# Side-chain changes in an antibody Fv modelled against a YcgL domain protein

The starting design is an antibody Fv of 230 residues, modelled in complex with the YcgL domain-containing protein GPB2148_3722 from Pseudomonadota. All structures and outcomes here come from computation, not measurement. Residues are numbered sequentially along each chain, not by an antibody scheme.

Target sequence: MKHLVEIFRSSRKEEMYLYVEKANGLKDVPEILMKQFGEPESVMTLVLEPTRKLARVSTAEVLEGLERNGFFLQMPPTAAELLRREGSRE

Starting design: VH: QITLKESGPTLVKPTQTLTLTCTFSGFSLSRNGVIVSWIRQPPGKALEWLASITSRDRKNNNPSLKSRLTVTKDTSKNQVVLTMTNMDPVDTATYYCARSLRNVLGVTGLQIWGQGTLVTVSS VL: DIQMTQSPSSLSTSVGDRVTITCRASQDIKDDLAWYQQKPGKAPKLLIYAADDLESGVASRFSGSGSGTDFTFTISSLQPEDVATYFCQQSYRYPWTFGQGTKLEIK

Here is the predicted structure of the unmutated complex.
């Protein structure tokens, strides 16, 4: 099943993203979460289907979050993920 | 329209320091997710990644060049600068700057390249 | 460091033929692989990123597949303007590394 998803970037945390159905927008996102997320900046609209790959999170988890909660929150990279990108030269 | 252009000397002597400037337009280095990279290509050889700098001033240098590389940025001038010390004839190459993005799909590859500048290291 | 090995190093084939070039990573790089085309005297041009995502404005005859360590680049029907050298590149971990290239020619 295909979903038209809008993806927002957090103003407070690097690589923290909020996925929503474009038609619904941010309506179902808890107010407390929005305060922690900060001013959202729309970064893209994406057709999301199970075969579409995402870099840091499972597409299945995103689609499940959209169906159950009306949104999916992608957390910033862990320290381990950042070290992986930087290679062994810490 | 996004453009990048390399500028700097085309001839340096061995042991000298090379300074190259990448000047860009059509995007801001302060935009989250932007990565600017330096890549070189010796004549007839493979591409070699040198260094990258991000919008949040995270820097990565190729360890094969040790501490010879310094990359800096000036967001107000739309510039990224590469400094490479102790130049040697084996460093003769075309030097490119290029831009990629990091987003939910990963790194987009090097989508936009400068035309390159040939730097010759010779006595 | 992650080594990228391309095969073949050169290839000569006919207009209209299917072209396949492979790239092998020395360790798992997930889908963090890009393919570039480079013509003499020009900067590389991005064709494919994330193993199989076609860059905007790139012809649909170009495609990529694979994950992990083994990747394939395909031209479904070779055109005269596709004469170039092709490179793969990983962005999974610094230093980012390129394959040695595959020179493609028309018979």
């Amino acid at each position: 099943m295909k979903h038209l998803v809008e993806i927002f970037r957090s103003s407070r945390k690097e690589e923290m993203y909020l996925y929503v159905e474009k038609a619904n927008g941010l309506k179902d996102v808890p107010e407390i979460l929005m305060k922690q997320f900060g001013e959202p900046e729309s970064v893209m609209t994406l057709v999301l289907e199970p075969t579409r790959k995402l870099a840091r999170v499972s597409t299945a988890e995103v689609l499940e979050g959209l169906e159950r909660n009306g949104f999916f929150l992608q957390m910033p990279p862990t320290a381990a993920e950042l070290l992986r990108r930087e290679g062994s030269r810490e | 329209q996004i453009t990048l252009k390399e500028s700097g000397p085309t001839l340096v002597k061995p042991t000298q320091t090379l300074t190259l400037t990448c000047t860009f337009s059509g995007f801001s280095l302060s935009r989250n997710g932007v990565i600017v990279s330096w890549i070189r290509q010796p004549p007839g050889k493979a591409l070699e990644w040198l260094a990258s700098i991000t919008s949040r001033d995270r820097k990565n240098n190729n360890p094969s060049l040790k501490s010879r590389l310094t990359v800096t940025k000036d967001t107000s001038k739309n510039q990224v600068v590469l400094t490479m010390t102790n130049m040697d004839p084996v460093d003769t190459a075309t030097y490119y700057c290029a831009r990629s993005l990091r987003n939910v799909l990963g790194v987009t590859g090097l989508q936009i390249w400068g035309q390159g500048t040939l730097v010759t290291v010779s006595s | 460091d992650i080594q990228m090995t391309q095969s073949p190093s050169s290839l000569s084939t006919s207009v209209g033929d299917r072209v396949t070039i492979t790239c092998r990573a020395s360790q798992d790089i997930k889908d963090d692989l890009a393919w570039y085309q480079q013509k003499p005297g020009k900067a590389p041009k991005l064709l494919i990123y994330a193993a199989d995502d076609l860059e905007s404005g790139v012809a649909s005859r170009f495609s990529g597949s694979g994950s992990g360590t083994d990747f394939t680049f395909t031209i479904s029907s070779l055109q005269p303007e596709d004469v170039a050298t092709y490179f793969c590149q990983q962005s999974y971990r610094y230093p980012w590394t390129f394959g040695q290239g595959t020179k493609l020619e028309i018979k």

The third heavy loop places heavy V104 among target I7, Y17, Y19 and M44, with a main-chain hydrogen bond to target A55. Beside it, heavy N103 rests against target M44, and heavy R102 against the like-charged target R85. Heavy N32 hydrogen-bonds through its backbone to target R9, heavy R56 and R58 form salt bridges with target E14, and heavy N60 hydrogen-bonds to target E86. Light D31 pairs with target K53, while light Y92, R93 and Y94 lie along target R84 to G87.

## Heavy K59→Y/N103→L

The predicted effect of heavy K59→Y/N103→L is strongly unfavorable for binding compared with the starting design. Originally, heavy K59 only grazes target E86, and heavy N103 lies against target M44. Leucine would seem a reasonable neighbor for methionine, yet the mutant cannot be placed reliably on the target, and neither change can be singled out.

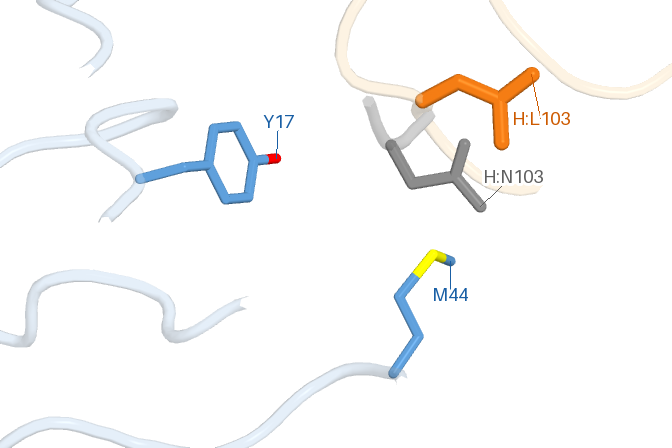
Heavy N103→L is overlaid on the earlier design's pose near target Y17 and M44, with the old side chain gray, the new one orange and target residues blue. These views use one predicted model apiece and draw its polar contacts as dashes; the text goes by what most predictions agree on, which may be fewer bonds.

## Light D31→S/D32→E

With light D31→S/D32→E, engagement with the target is predicted to intensify greatly. Serine replaces the salt bridge from light D31 to target K53 with a faint contact. The longer light E32 just reaches target A55, whereas aspartate has no consistent partner. Elsewhere, heavy V104 loses its contact with target M44. These contacts do not explain so large a gain. Both changes are carried forward in the new running best.

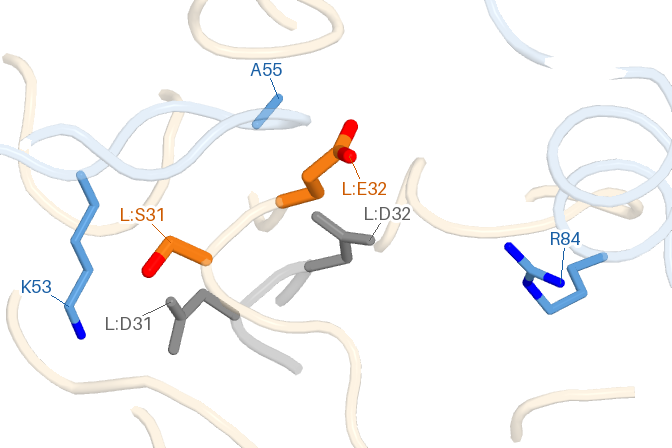
Light D31→S/D32→E is shown with target K53, A55 and R84.

## Heavy N32→P/R102→Y

In the heavy N32→P/R102→Y mutant, the modelled interaction is severely weakened. In the running best, heavy N32 sits against target R9, and heavy R102 against target E15 and R85. The mutant yields no dependable arrangement. Proline may distort the first heavy loop, or tyrosine may fit poorly between charged neighbors, but the pair cannot distinguish these possibilities.

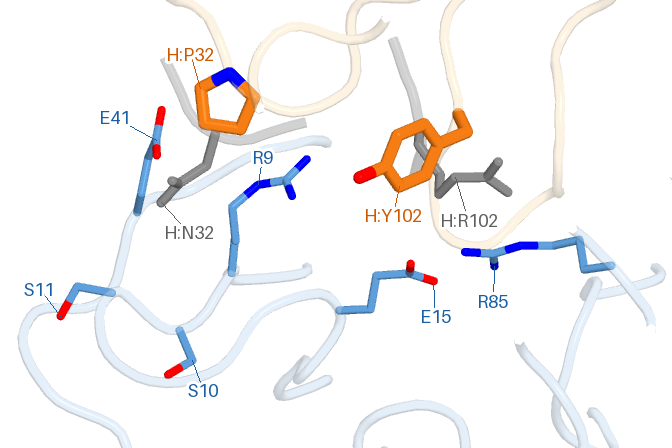
Heavy N32→P/R102→Y is shown with target R9, S10, S11, E15, E41 and R85.

## Heavy R56→D

The computed consequence of heavy R56→D for complex formation is a gain. Both side chains lie against target E14, although the arginine's original salt bridge is already absent in the running best. Aspartate brings a like charge close to that glutamate, so simple charge pairing does not account for the result. Heavy N60 now settles against target E86, suggesting that the loop may sit better overall. This mutant becomes the running best.

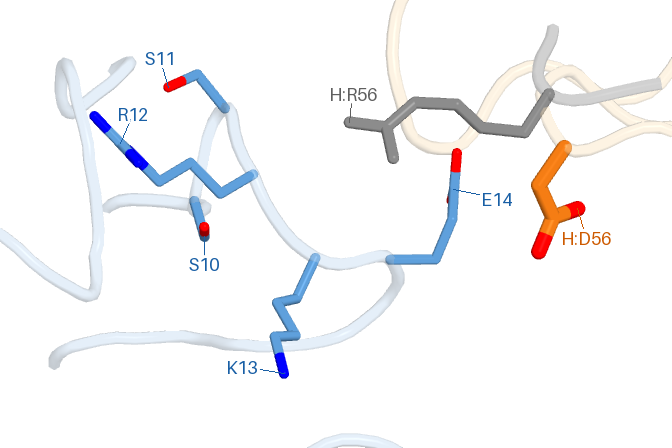
Heavy R56→D appears beside the target loop from S10 to E14.

## Heavy R31→W/N103→Y

Once heavy R31→W/N103→Y is introduced, the predicted interaction weakens sharply. Beforehand, heavy R31 forms a salt bridge with target E41 near the like-charged target R9, and heavy N103 skims target Y17 and M44. Two large aromatic rings may crowd these sites, though the mutant's placement is too uncertain to show this.

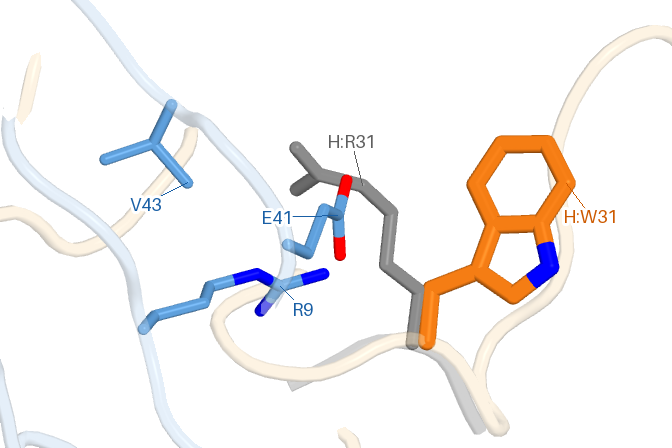
Heavy R31→W is overlaid on the earlier design's pose, with target R9, E41 and V43.

## Heavy R31→G/D56→S

The heavy R31→G/D56→S mutant is predicted to be a much weaker binder than the running best. Glycine gives up the salt bridge to target E41 and makes no lasting contact, while neighboring heavy N32 comes to rest against that glutamate. Heavy S56 replaces the charge conflict with target E14 by a hydrogen bond, which looks helpful locally. Added flexibility from glycine could contribute to the loss, but neither change is isolated.

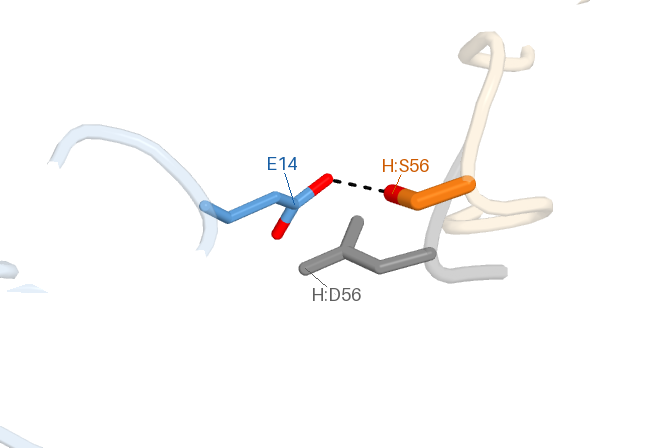
Heavy D56→S is shown with target E14.

## Heavy N60→P/L105→I

The expected effect of heavy N60→P/L105→I is unfavorable for binding. Proline keeps only a trace of the asparagine's contact with target E86. Heavy L105 brushes target M44, L46 and R52 to A55, whereas isoleucine reaches only the latter stretch. Light R93 gains contact with target G87, and light Y94 no longer rests against target R85. A constrained backbone or the branching of isoleucine may loosen the fit.

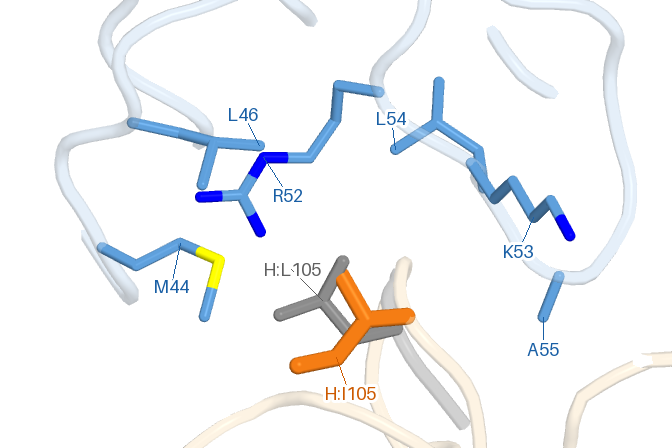
Heavy L105→I appears with target M44, L46 and R52 to A55.

## Heavy R31→K/N103→S/V107→P

With heavy R31→K/N103→S/V107→P, engagement with the target is predicted to fade markedly. Lysine retains the charge that pairs heavy R31 with target E41. In the running best, heavy N103 makes only glancing contacts and heavy V107 has no regular partner. No trustworthy complex emerges for the mutant, possibly because serine or proline alters the shape of the third heavy loop.

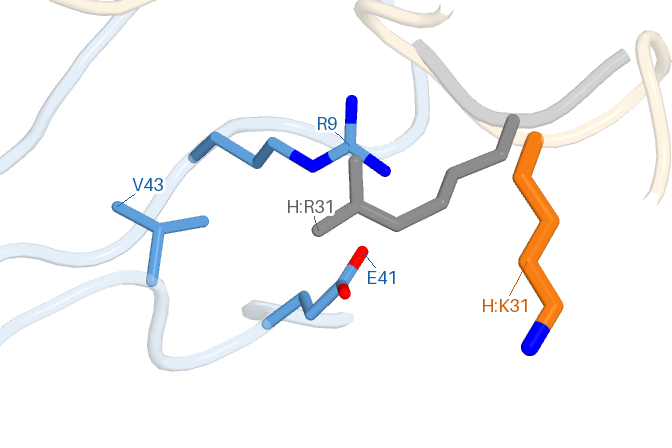
Heavy R31→K is superimposed on the earlier design's pose near target R9, E41 and V43.

## Heavy S55→T/V104→L and light E32→D

In the mutant combining heavy S55→T/V104→L with light E32→D, the computed interaction is greatly weakened. In the running best, heavy S55 hydrogen-bonds to target E14, and light E32 grazes target A55. Heavy V104 nestles among target I7, Y17, Y19 and L54 while bonding to the backbone of target A55. Each change is conservative, yet together they leave the binding geometry unresolved. Leucine may be too long for the valine's site, although the other changes could also be responsible.

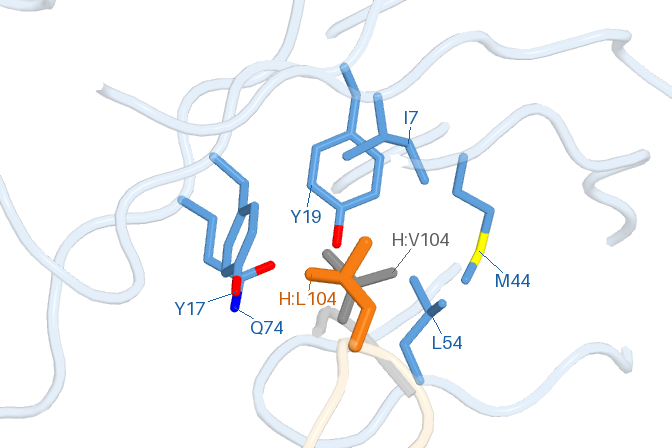
Heavy V104→L is shown among target I7, Y17, Y19, M44, L54 and Q74.

## Heavy R31→K/N32→S/R102→H

The heavy R31→K/N32→S/R102→H mutant is about level with the running best in predicted binding. Lysine keeps the salt bridge to target E41. Serine retains the contacts with target R9 and E14, and hydrogen-bonds to the backbone of target E15 instead of S10. Histidine preserves the contacts with target E15, Y17 and R85, replacing the like-charge approach to the last with a hydrogen bond. Light Y94 stops resting against target R85. The largely conserved polar network may explain the tie, and the changes are not carried forward.

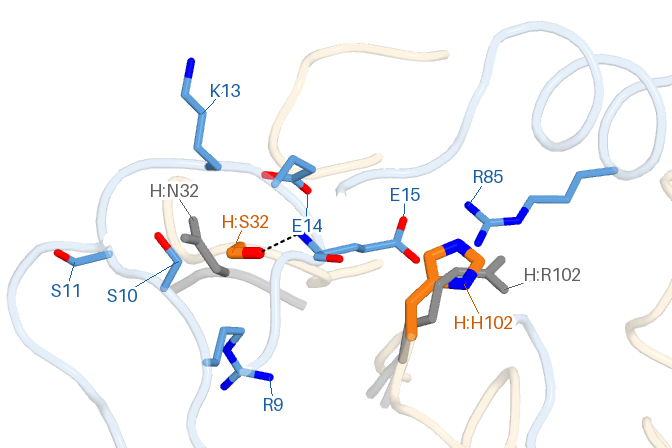
Heavy N32→S/R102→H appears with target R9, S10, S11, K13, E14, E15 and R85.

## Heavy S55→T/G106→Y and light D53→E

For heavy S55→T/G106→Y with light D53→E, the predicted consequence for complex formation is a large loss. Before the changes, heavy S55 bonds to target E14, heavy G106 lies just within reach of target A55, and light D53 pairs with target R52. The mutant has no well-defined position on the target. A tyrosine may not fit where glycine sits, and heavy S55→T is again part of a poor outcome, but neither is tested alone.

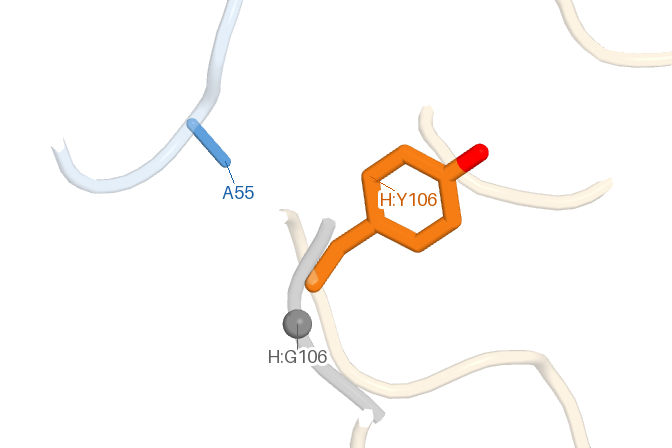
Heavy G106→Y is shown with target A55.

## Heavy N32→D

Once heavy N32→D is introduced, the modelled interaction weakens. Asparagine hydrogen-bonds to the backbone of target S10 and, through its own backbone, to target R9. Aspartate gains a salt bridge with target R9, but loses those bonds and approaches the like-charged target E14. Light Y94 also eases off target R85, as it does in the neutral mutant. Since that mutant tolerates serine here, the position appears to prefer an uncharged hydrogen-bond donor.

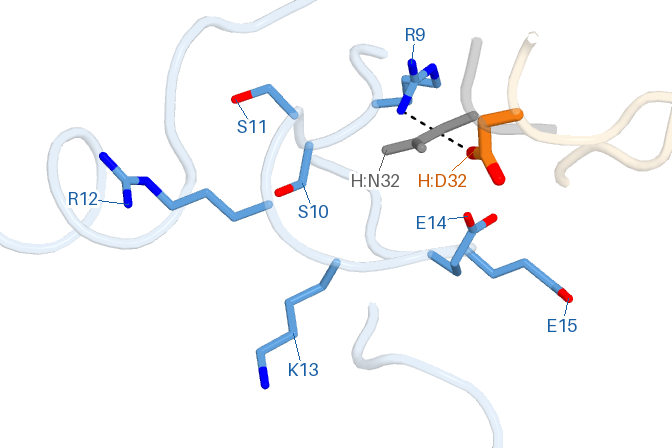
Heavy N32→D appears alongside target R9 to E15.

## Heavy D56→R/R102→N

The computed effect of heavy D56→R/R102→N is strongly unfavorable for binding. The restored heavy R56 lies against target E14 without a salt bridge. Heavy N102 exchanges the arginine's contacts with target E15, Y17 and R85 for hydrogen bonds to target R9, E15 and R56.

Other contacts shift too. Heavy V104 regains target M44 and light E32 pairs with target R56, while heavy N60 and light Y94 lose their close fit with target E86 and R85, respectively. Reversing an earlier favorable change probably contributes, though the asparagine's share is unknown.

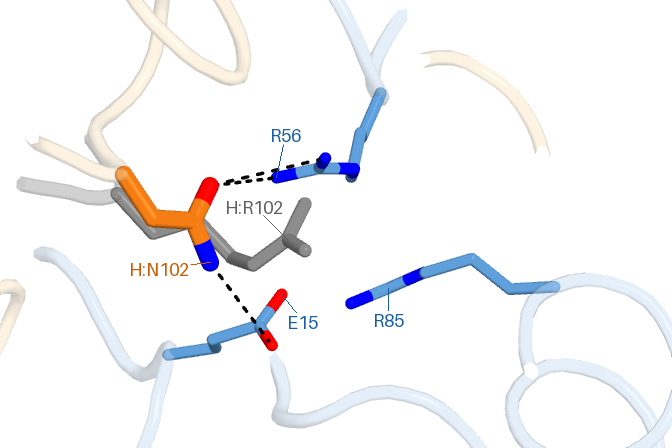
Heavy R102→N is shown with target E15, R56 and R85.

## Heavy D56→A/N103→P and light Y94→G

With heavy D56→A/N103→P and light Y94→G, engagement is expected to fade substantially. In the running best, heavy D56 adjoins target E14 and heavy N103 skims target Y17 and M44. Light Y94 covers target R85 and E86, with a main-chain bond to the former. The mutant's contacts cannot be assigned reliably. Removing the aromatic ring, constraining the third heavy loop and losing the aspartate are all plausible costs.

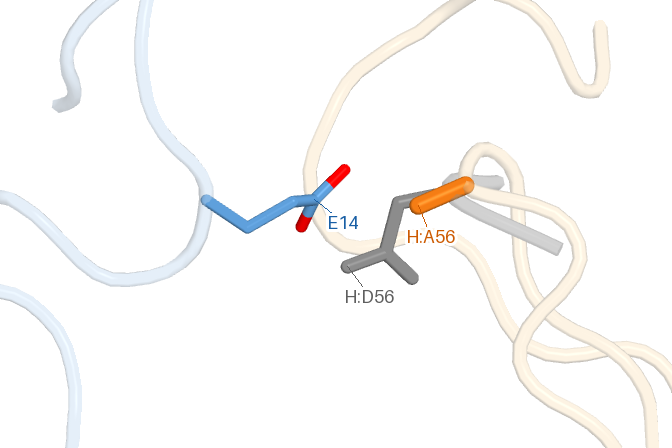
Heavy D56→A is overlaid on the earlier design's pose beside target E14.

## Heavy R31→T/G33→S and light D53→E

In the mutant combining heavy R31→T/G33→S with light D53→E, the predicted interaction is strengthened. Threonine gives up the salt bridge to target E41, but also removes a positive charge near target R9, which it only brushes. Heavy S33 keeps the glycine's backbone bond to target E14, and light E53 keeps the salt bridge to target R52. Reduced repulsion or a less flexible first heavy loop may help, although no single change can take the credit. All three are carried forward.

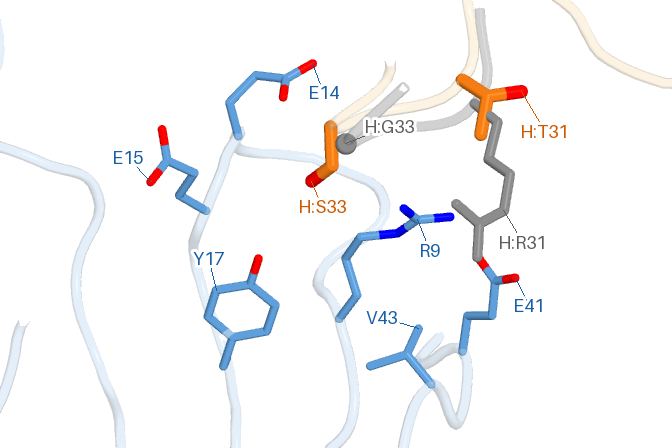
Heavy R31→T/G33→S appears with target R9, E14, E15, Y17, E41 and V43.

## The resulting design

The best design overall carries heavy R31→T/G33→S/R56→D and light D31→S/D32→E/D53→E. Its predicted binding is far better than that of the starting design, and its interface is modelled with confidence.

Final sequence: VH: QITLKESGPTLVKPTQTLTLTCTFSGFSLSTNSVIVSWIRQPPGKALEWLASITSDDRKNNNPSLKSRLTVTKDTSKNQVVLTMTNMDPVDTATYYCARSLRNVLGVTGLQIWGQGTLVTVSS VL: DIQMTQSPSSLSTSVGDRVTITCRASQDIKSELAWYQQKPGKAPKLLIYAADELESGVASRFSGSGSGTDFTFTISSLQPEDVATYFCQQSYRYPWTFGQGTKLEIK

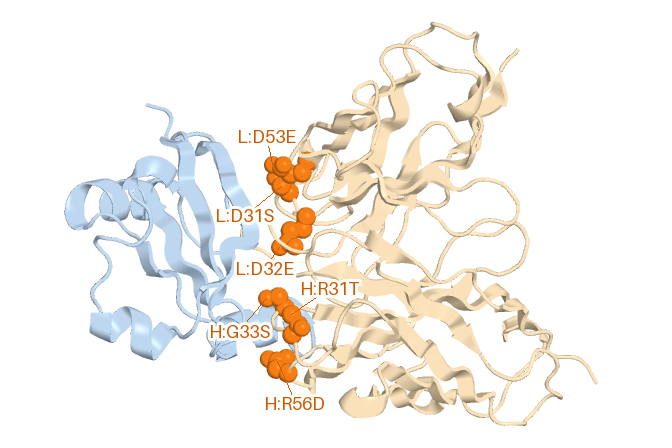
The whole final complex shows the target in pale blue and the binder in pale orange, with side chains that differ from the start as orange spheres.

## What the target wants from a binder

The predictions favor a compact hydrophobic center surrounded by polar contacts. Heavy V104 fits among target I7, Y17, Y19 and L54 and bonds to the backbone of target A55. Heavy N103 meets target M44, and heavy L105 covers target M44 and L46. At the target's C-terminal helix, the favored design keeps aromatic light Y94 against target R85 and E86, with heavy R58 and N60 also engaging that glutamate.

Along target R9 to E15, the predictions favor a neutral hydrogen-bond donor at heavy 32, small polar residues at heavy 31, 33 and 55, and aspartate over arginine at heavy 56. Heavy 102 accommodates arginine or, in one combination, histidine. On the light chain, the favored design has S31 together with E32, and an acidic residue at light 53 facing target R52.

The predictions disfavor aspartate at heavy 32, despite the salt bridge it offers. They also disfavor combinations that put proline into the heavy loops, replace heavy S55 or N103, or enlarge heavy V104 or G106, though these cautions rest on grouped changes. Apparent charge complementarity alone is a poor guide to predicted binding at this site.